# An antibody Fv against the helical face of a DUF2630 protein

The surface covered by this antibody Fv lay mostly along one helix of the target, a DUF2630 family protein from Holophagaceae. It ran from a patch of alanines and leucine, past a pair of arginines, to a polar stretch, with the target's N-terminal segment alongside. All structures and binding effects described here were computed, not measured.

Target: MPNREDVRTLLDRLETILGRLEASMPVWNDGAALLVQLESTLTRLDRTELRGPQAHTARLEALAAQGRLLERHLSDALQAMERFTSGEA

Starting Fv: VH: QVQLQQSGAELARPGASVKLSCKASGYDFTSHLMNWVKQRTGQGLEWIGEILPLNGMSYYNEKFKGKATLTADKSSSTAYMQLSSLTSEDSAVYFCTRLPYITDYSDGYSAYWGQGTLVTVSA VL: QAVVTQESALTTSPGETVTLTCRSSTGAITEKSEVNWVQEKPDHLFTGLIGGVSNRLPGVPARFSGSLIGDKAALTITGAQTEDEAIYFCALDTRKALVFGGGTKLTVL

Numbering is sequential along each chain and follows no antibody scheme. Binder residues are marked heavy or light, and unmarked residues belong to the target.

At the start, heavy L33, L52 and M57 covered the stretch around A65 and L69. Light E34 formed a salt bridge with R68, while heavy E50 and light D93 paired with R72. CDR-H3 reached toward E61 and the N-terminal segment. Each mutant was built on the current lead, initially this Fv, and compared with it.

## CDR-H2 along the helix

With heavy L52→I + heavy N55→R, the binder was predicted to hold the target far less firmly. Heavy L52 had rested against A65 and Q66, while heavy N55 only grazed Q66. The mutant could not be placed reliably, so its contacts are unknown. A β-branched isoleucine may have fitted this shallow patch poorly, or the long arginine may have crowded it.

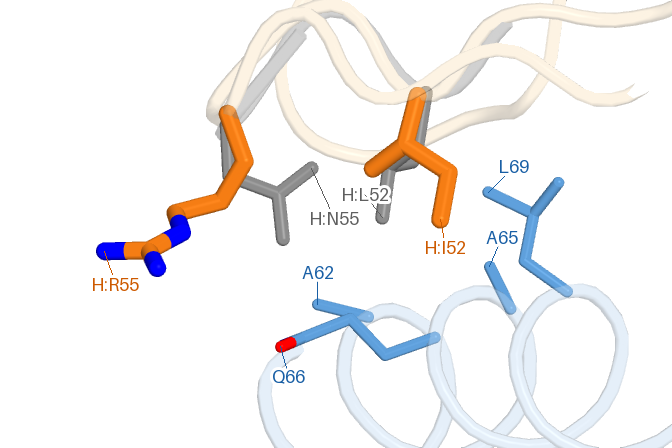
Heavy L52→I + heavy N55→R are overlaid on the earlier pose near A65 and Q66, with old side chains gray, new ones orange and target residues blue. The close-ups each come from a single predicted structure, whose polar contacts are dashed; only those that persist from model to model count as bonds in the text.

The binder with heavy S31→T + heavy E50→Y was expected to bind far less avidly than the current lead. Heavy S31 had touched A62, and heavy E50 had lain against L69 while pairing with R72. No dependable complex emerged. The tyrosine seemed the likelier cause, since it put a bulky ring where the arginine met the binder.

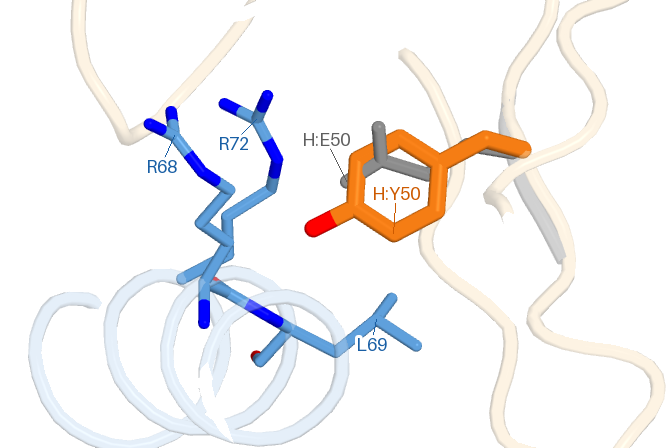
Heavy E50→Y is overlaid on the earlier pose beside R68, L69 and R72.

With heavy Y59→N + heavy T103→D, computed binding came out much weaker than for the current lead. The heavy Y59 ring had spanned R72, H73 and D76, hydrogen-bonding to D76, and asparagine probably could not cover that ground. Heavy T103 had hydrogen-bonded to R68 and leaned on D6, which an aspartate might repel. The mutant's position was too uncertain to check either idea.

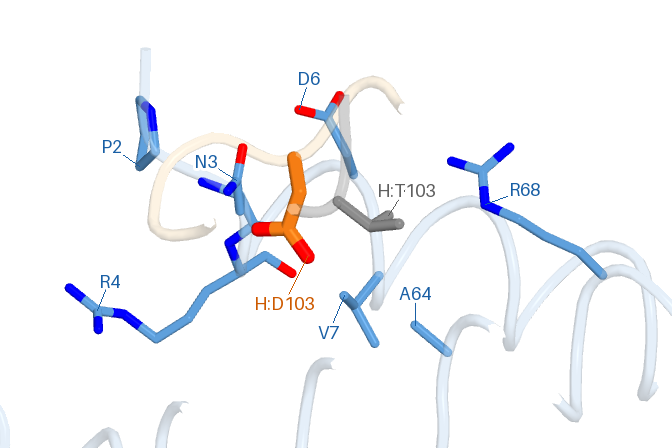
Heavy T103→D is set on the earlier pose among N3, D6, A64 and R68.

## The ends of the footprint

With heavy Y105→M + light K96→R, predicted binding improved, and this mutant became the current lead. Light K96 had offered only a hydrogen bond to Q79. The arginine kept it, lay along S75 and D76, and added a salt bridge to D76, as its broad guanidinium group is well suited to do.

Heavy Y105 had contacted N3, T57 and E61, whereas the methionine found no lasting partner. The hydrogen bond from heavy T103 to R68 disappeared, as did a close approach between the negative charges of heavy D104 and target E61. The arginine offered the clearest explanation, though neither edit was tested alone.

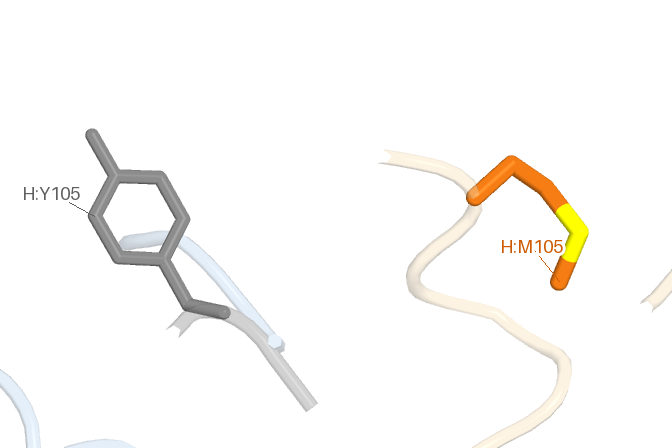
Heavy Y105→M is shown with the old binder laid onto the new pose and no target residue near enough to draw.

Heavy D28→T + heavy M57→F was unfavorable for modelled binding. Heavy position 28 had no stable contact before or after. Heavy M57 had nestled against L34 and L69, but the phenylalanine only brushed L69. That loss of hydrophobic contact may have outweighed new contacts from heavy S31 to the A58 backbone, heavy I102 to D6 and heavy M105 to P2.

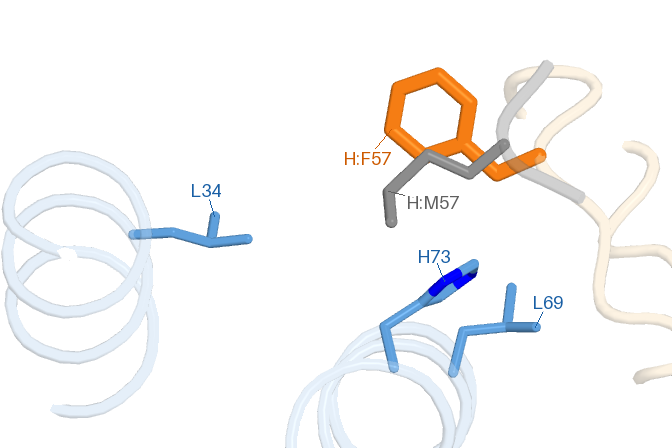
Heavy M57→F is shown with L34, L69 and H73.

Introduced into this binder, heavy D104→N + light R96→S was a predicted setback. Heavy D104 had skimmed M1 and N3, and the asparagine made no steady contact. The short serine gave up the D76 salt bridge and the Q79 hydrogen bond. Heavy Y101 gained hydrogen bonds to E61 and R68, but these apparently could not replace the arginine's hold on the polar end.

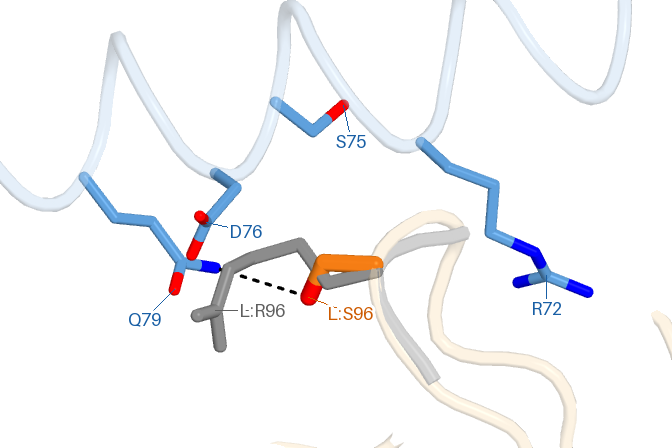
Light R96→S is shown with R72, S75, D76 and Q79.

## Around R68, L69 and R72

With heavy E50→Q + heavy A111→S, the modelled binder held the target more firmly, and both edits were carried forward. The glutamine stayed against L69 and R72 and replaced the salt bridge to R72 with a hydrogen bond. Heavy position 111 had no steady contact in either form, but a salt bridge appeared between heavy K65 and target D76. With light D93 already countering the charge of R72, a neutral group of glutamate's shape may have been enough at heavy position 50.

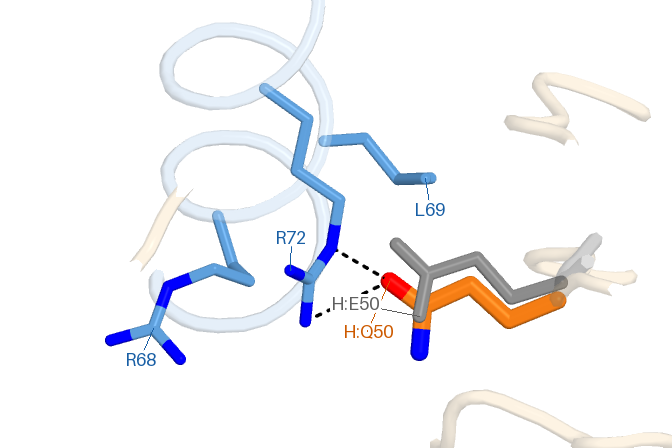
Heavy E50→Q is shown beside R68, L69 and R72.

The binder with heavy H32→N + heavy Q50→L was predicted to bind much less avidly than the current lead. Heavy H32 had touched and hydrogen-bonded to E61, and heavy Q50 had hydrogen-bonded to R72. There was no trustworthy structure to inspect. Leucine's side chain cannot accept a hydrogen bond, however, and asparagine may have fallen short of E61.

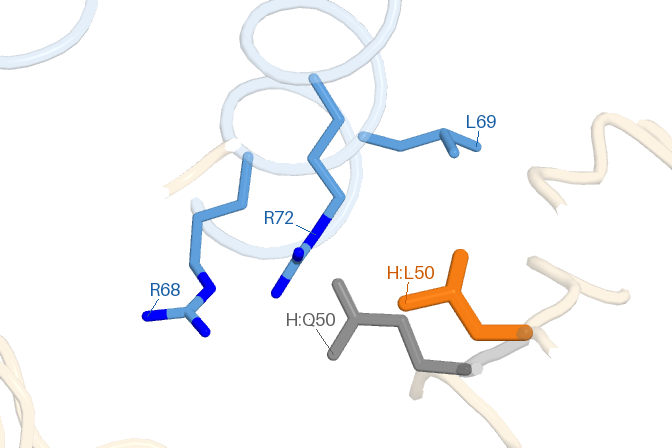
Heavy Q50→L is shown beside R68, L69 and R72.

With heavy S58→G + heavy I102→T, computed binding came out far weaker. The glycine preserved the serine's backbone hydrogen bond to H73. Heavy I102 had only grazed R68, while the threonine made a backbone hydrogen bond to N3. Heavy M105 and S106 gained backbone bonds to E61, but heavy W47 came away from R72. That loss, or a more flexible CDR-H2, may have mattered, though the contacts did not account for so large a drop.

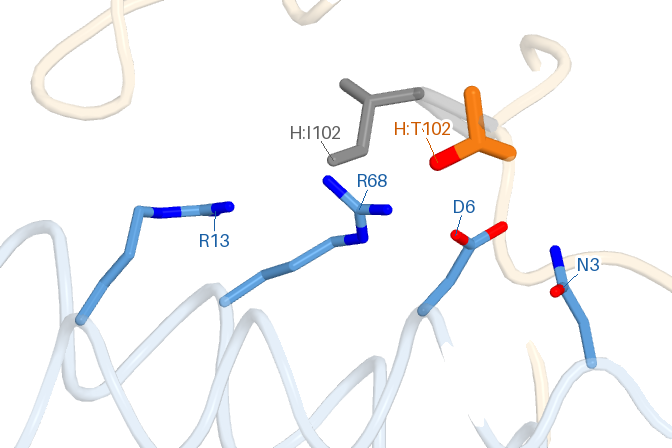
Heavy I102→T is shown with N3, D6, R13 and R68.

With heavy L33→F + light A97→W, predicted binding suffered badly. Heavy L33 had sat against A65, R68 and L69, and light A97 had just reached R72. Both edits added aromatic bulk near the middle of the interface, so crowding was plausible, but the mutant gave no reliable pose to confirm it.

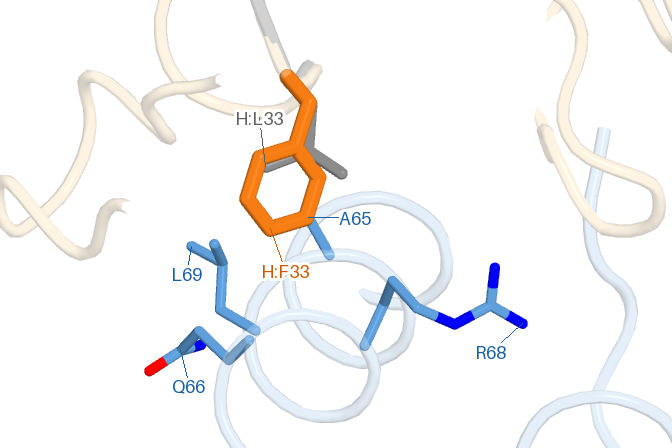
Heavy L33→F is overlaid on the earlier pose against A65, Q66, R68 and L69.

Light D93→L + light L98→I was strongly unfavorable for modelled binding. Light D93 had bridged both R68 and R72, whereas light L98 made only glancing contact with R72. The new contacts could not be assigned. Replacing a carboxylate with hydrocarbon probably left the neighboring positive charges poorly compensated.

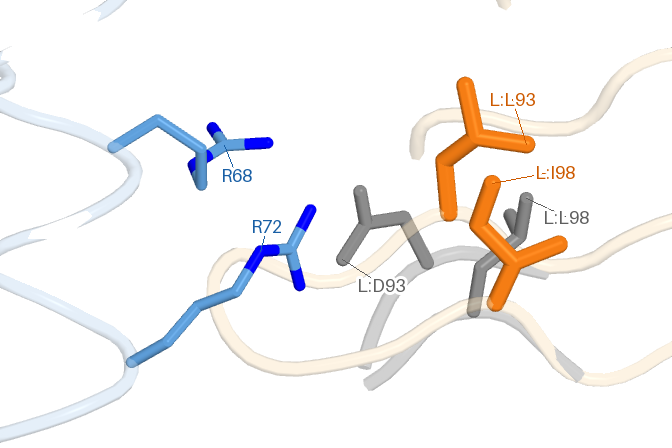
Light D93→L + light L98→I are set on the earlier pose beside R68 and R72.

Introduced into this binder, heavy M57→F + heavy Y109→E was a predicted improvement and became the current lead. Heavy M57 had been touching L69 and L70, and the phenylalanine extended that coverage to L34 and H73, a largely nonpolar surface suited to a flat ring. Heavy E109 kept the tyrosine's contact with M1, although it brought a negative charge near E61, and heavy Y101 settled against D6.

The same phenylalanine had made little contact earlier, in a different background and with a different companion edit. Its fit therefore seemed to depend on its surroundings, and the gain could not be assigned to it alone.

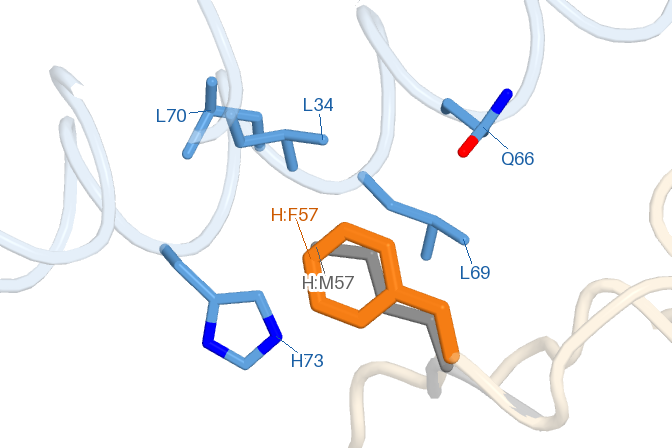
Heavy M57→F is shown among L34, Q66, L69, L70 and H73.

## The A65 patch and CDR-L3

With heavy L52→E + light R95→H, the binder was expected to hold the target far less firmly. Heavy L52 had covered A65 and Q66, where a glutamate would probably pay to shed water without finding a countercharge. Light R95 had lain against E71 and, despite their shared charge, R13. Histidine might not span that gap, but no credible placement was obtained.

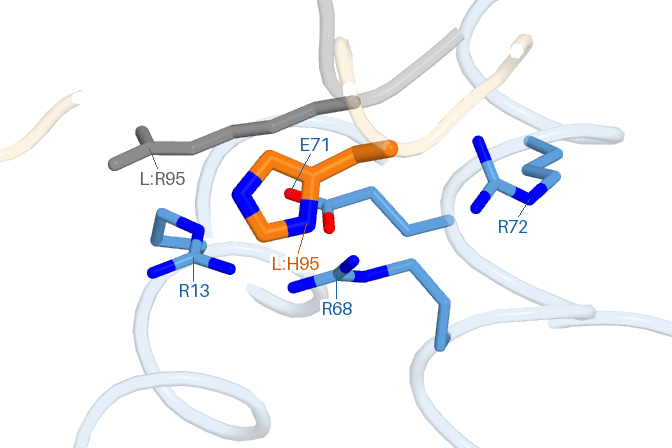
Light R95→H is overlaid on the earlier pose with R13, R68, E71 and R72.

The binder with heavy L33→N + heavy T103→L was predicted to bind far less avidly than the current lead. Heavy L33 had contacted A65 and L69, and heavy T103 had rested on D6. The mutant's pose was unresolved, but the edits put an amide by a nonpolar patch and a hydrocarbon by an acid. Together with the earlier phenylalanine, this suggested that both size and hydrophobicity mattered at heavy position 33.

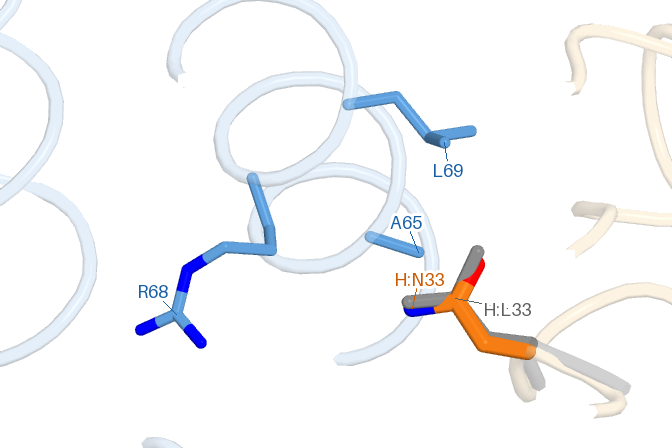
Heavy L33→N is set on the earlier pose against A65, R68 and L69.

With light D93→W + light R96→Q, computed binding came out much weaker. These edits removed the charges that had paired light D93 with R68 and R72, and light R96 with D76. No reliable complex remained. Losing those salt bridges was the likely cause, perhaps compounded by the bulk of tryptophan.

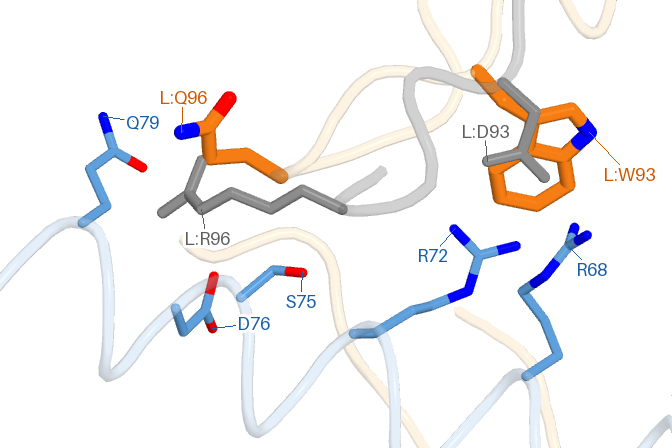
Light D93→W + light R96→Q are overlaid on the earlier pose with R68, R72, S75, D76 and Q79.

## The rim of the interface

With heavy S31→Y + light L98→I, predicted binding was essentially unaffected, and the current lead was retained. The tyrosine lay against A58 and A62, which the serine had only brushed, yet the added contact brought no evident gain. Isoleucine at light position 98 grazed R72 just as leucine had. Its apparent tolerance here pointed to light D93→L as the damaging edit in their earlier pairing.

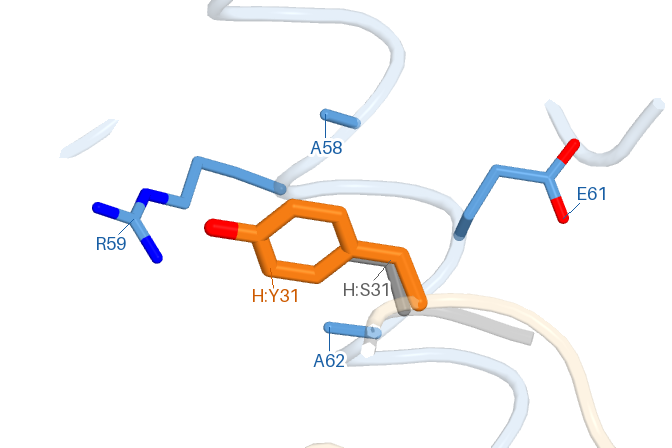
Heavy S31→Y is shown with A58, R59, E61 and A62.

Heavy L54→S + heavy E109→S was highly unfavorable for modelled binding. Heavy L54 had lightly touched A62 and Q66, and heavy E109 had rested on M1. Neither serine kept a stable contact. Heavy N55 also lost its hydrogen bond to Q66, and heavy Y101 left D6. The replaced side chains may have helped position their loops, which would explain why removing a negative charge near E61 brought no net benefit.

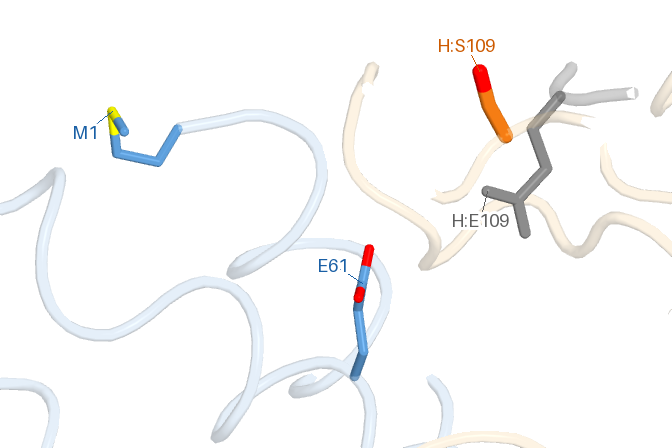
Heavy E109→S is shown with M1 and E61.

Introduced into this binder, heavy D28→L + light R95→Q was a setback for predicted binding. Heavy position 28 skimmed A58 in both forms. The glutamine hydrogen-bonded to E71 and removed the positive charge near R13, but it also gave up the arginine's contact with R13. That contact may have been worth the repulsion, or heavy D28 may have helped indirectly. The structures did not settle which.

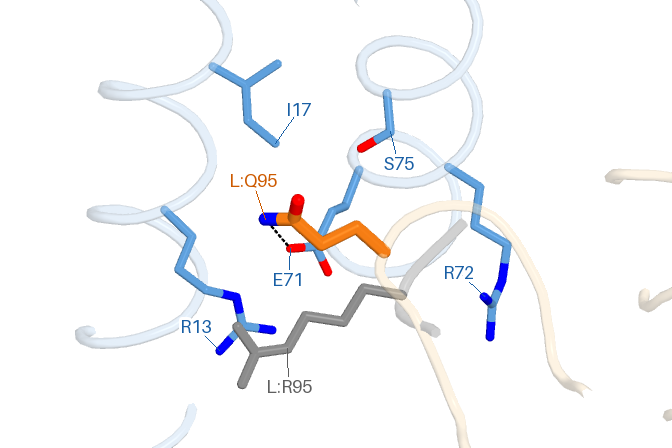
Light R95→Q is shown among R13, I17, E71, R72 and S75.

## The whole interface

The best design carried heavy E50→Q + heavy M57→F + heavy Y105→M + heavy Y109→E + heavy A111→S + light K96→R. It was predicted to bind far better than the starting Fv, and its interface was modelled with confidence.

Final Fv: VH: QVQLQQSGAELARPGASVKLSCKASGYDFTSHLMNWVKQRTGQGLEWIGQILPLNGFSYYNEKFKGKATLTADKSSSTAYMQLSSLTSEDSAVYFCTRLPYITDMSDGESSYWGQGTLVTVSA VL: QAVVTQESALTTSPGETVTLTCRSSTGAITEKSEVNWVQEKPDHLFTGLIGGVSNRLPGVPARFSGSLIGDKAALTITGAQTEDEAIYFCALDTRRALVFGGGTKLTVL

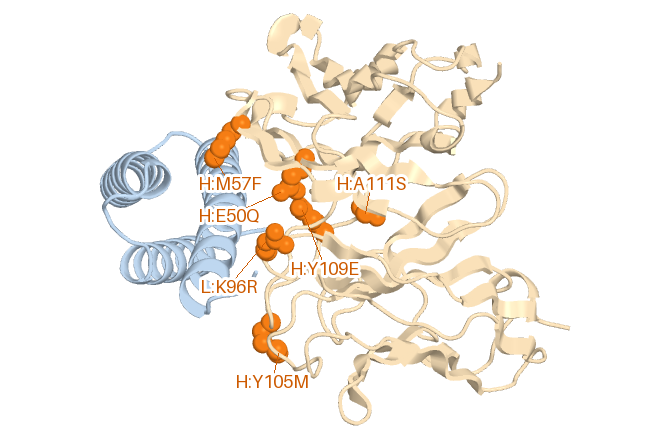
The whole final complex is shown with the target pale blue, the binder pale orange and the side chains that differ from the start as orange spheres.

Because edits came in pairs, the preferences of single positions remained inferences. At the center, the predictions favored acids at light positions 34 and 93 facing R68, with light D93 also reaching R72. Heavy W47 and Y59 supplied aromatic surfaces against R72, and heavy position 50 suited a medium-sized hydrogen-bond acceptor, glutamine in the best design.

Over A65, Q66 and L69, they favored leucines at heavy positions 33 and 52, with phenylalanine at heavy position 57 where it could reach L34, L70 and H73. At the polar end they favored arginine at light position 96, engaging D76 and Q79. The best design also kept light R95 against R13 and E71, and CDR-H3 against M1 and D6.

The predictions argued against aromatic bulk at heavy positions 33 and 50, polar groups on the A65 patch, and removing the charges of light D93 or R96. They also gave little reason to pursue extra rim contacts, or to remove a nearby like charge when packing went with it.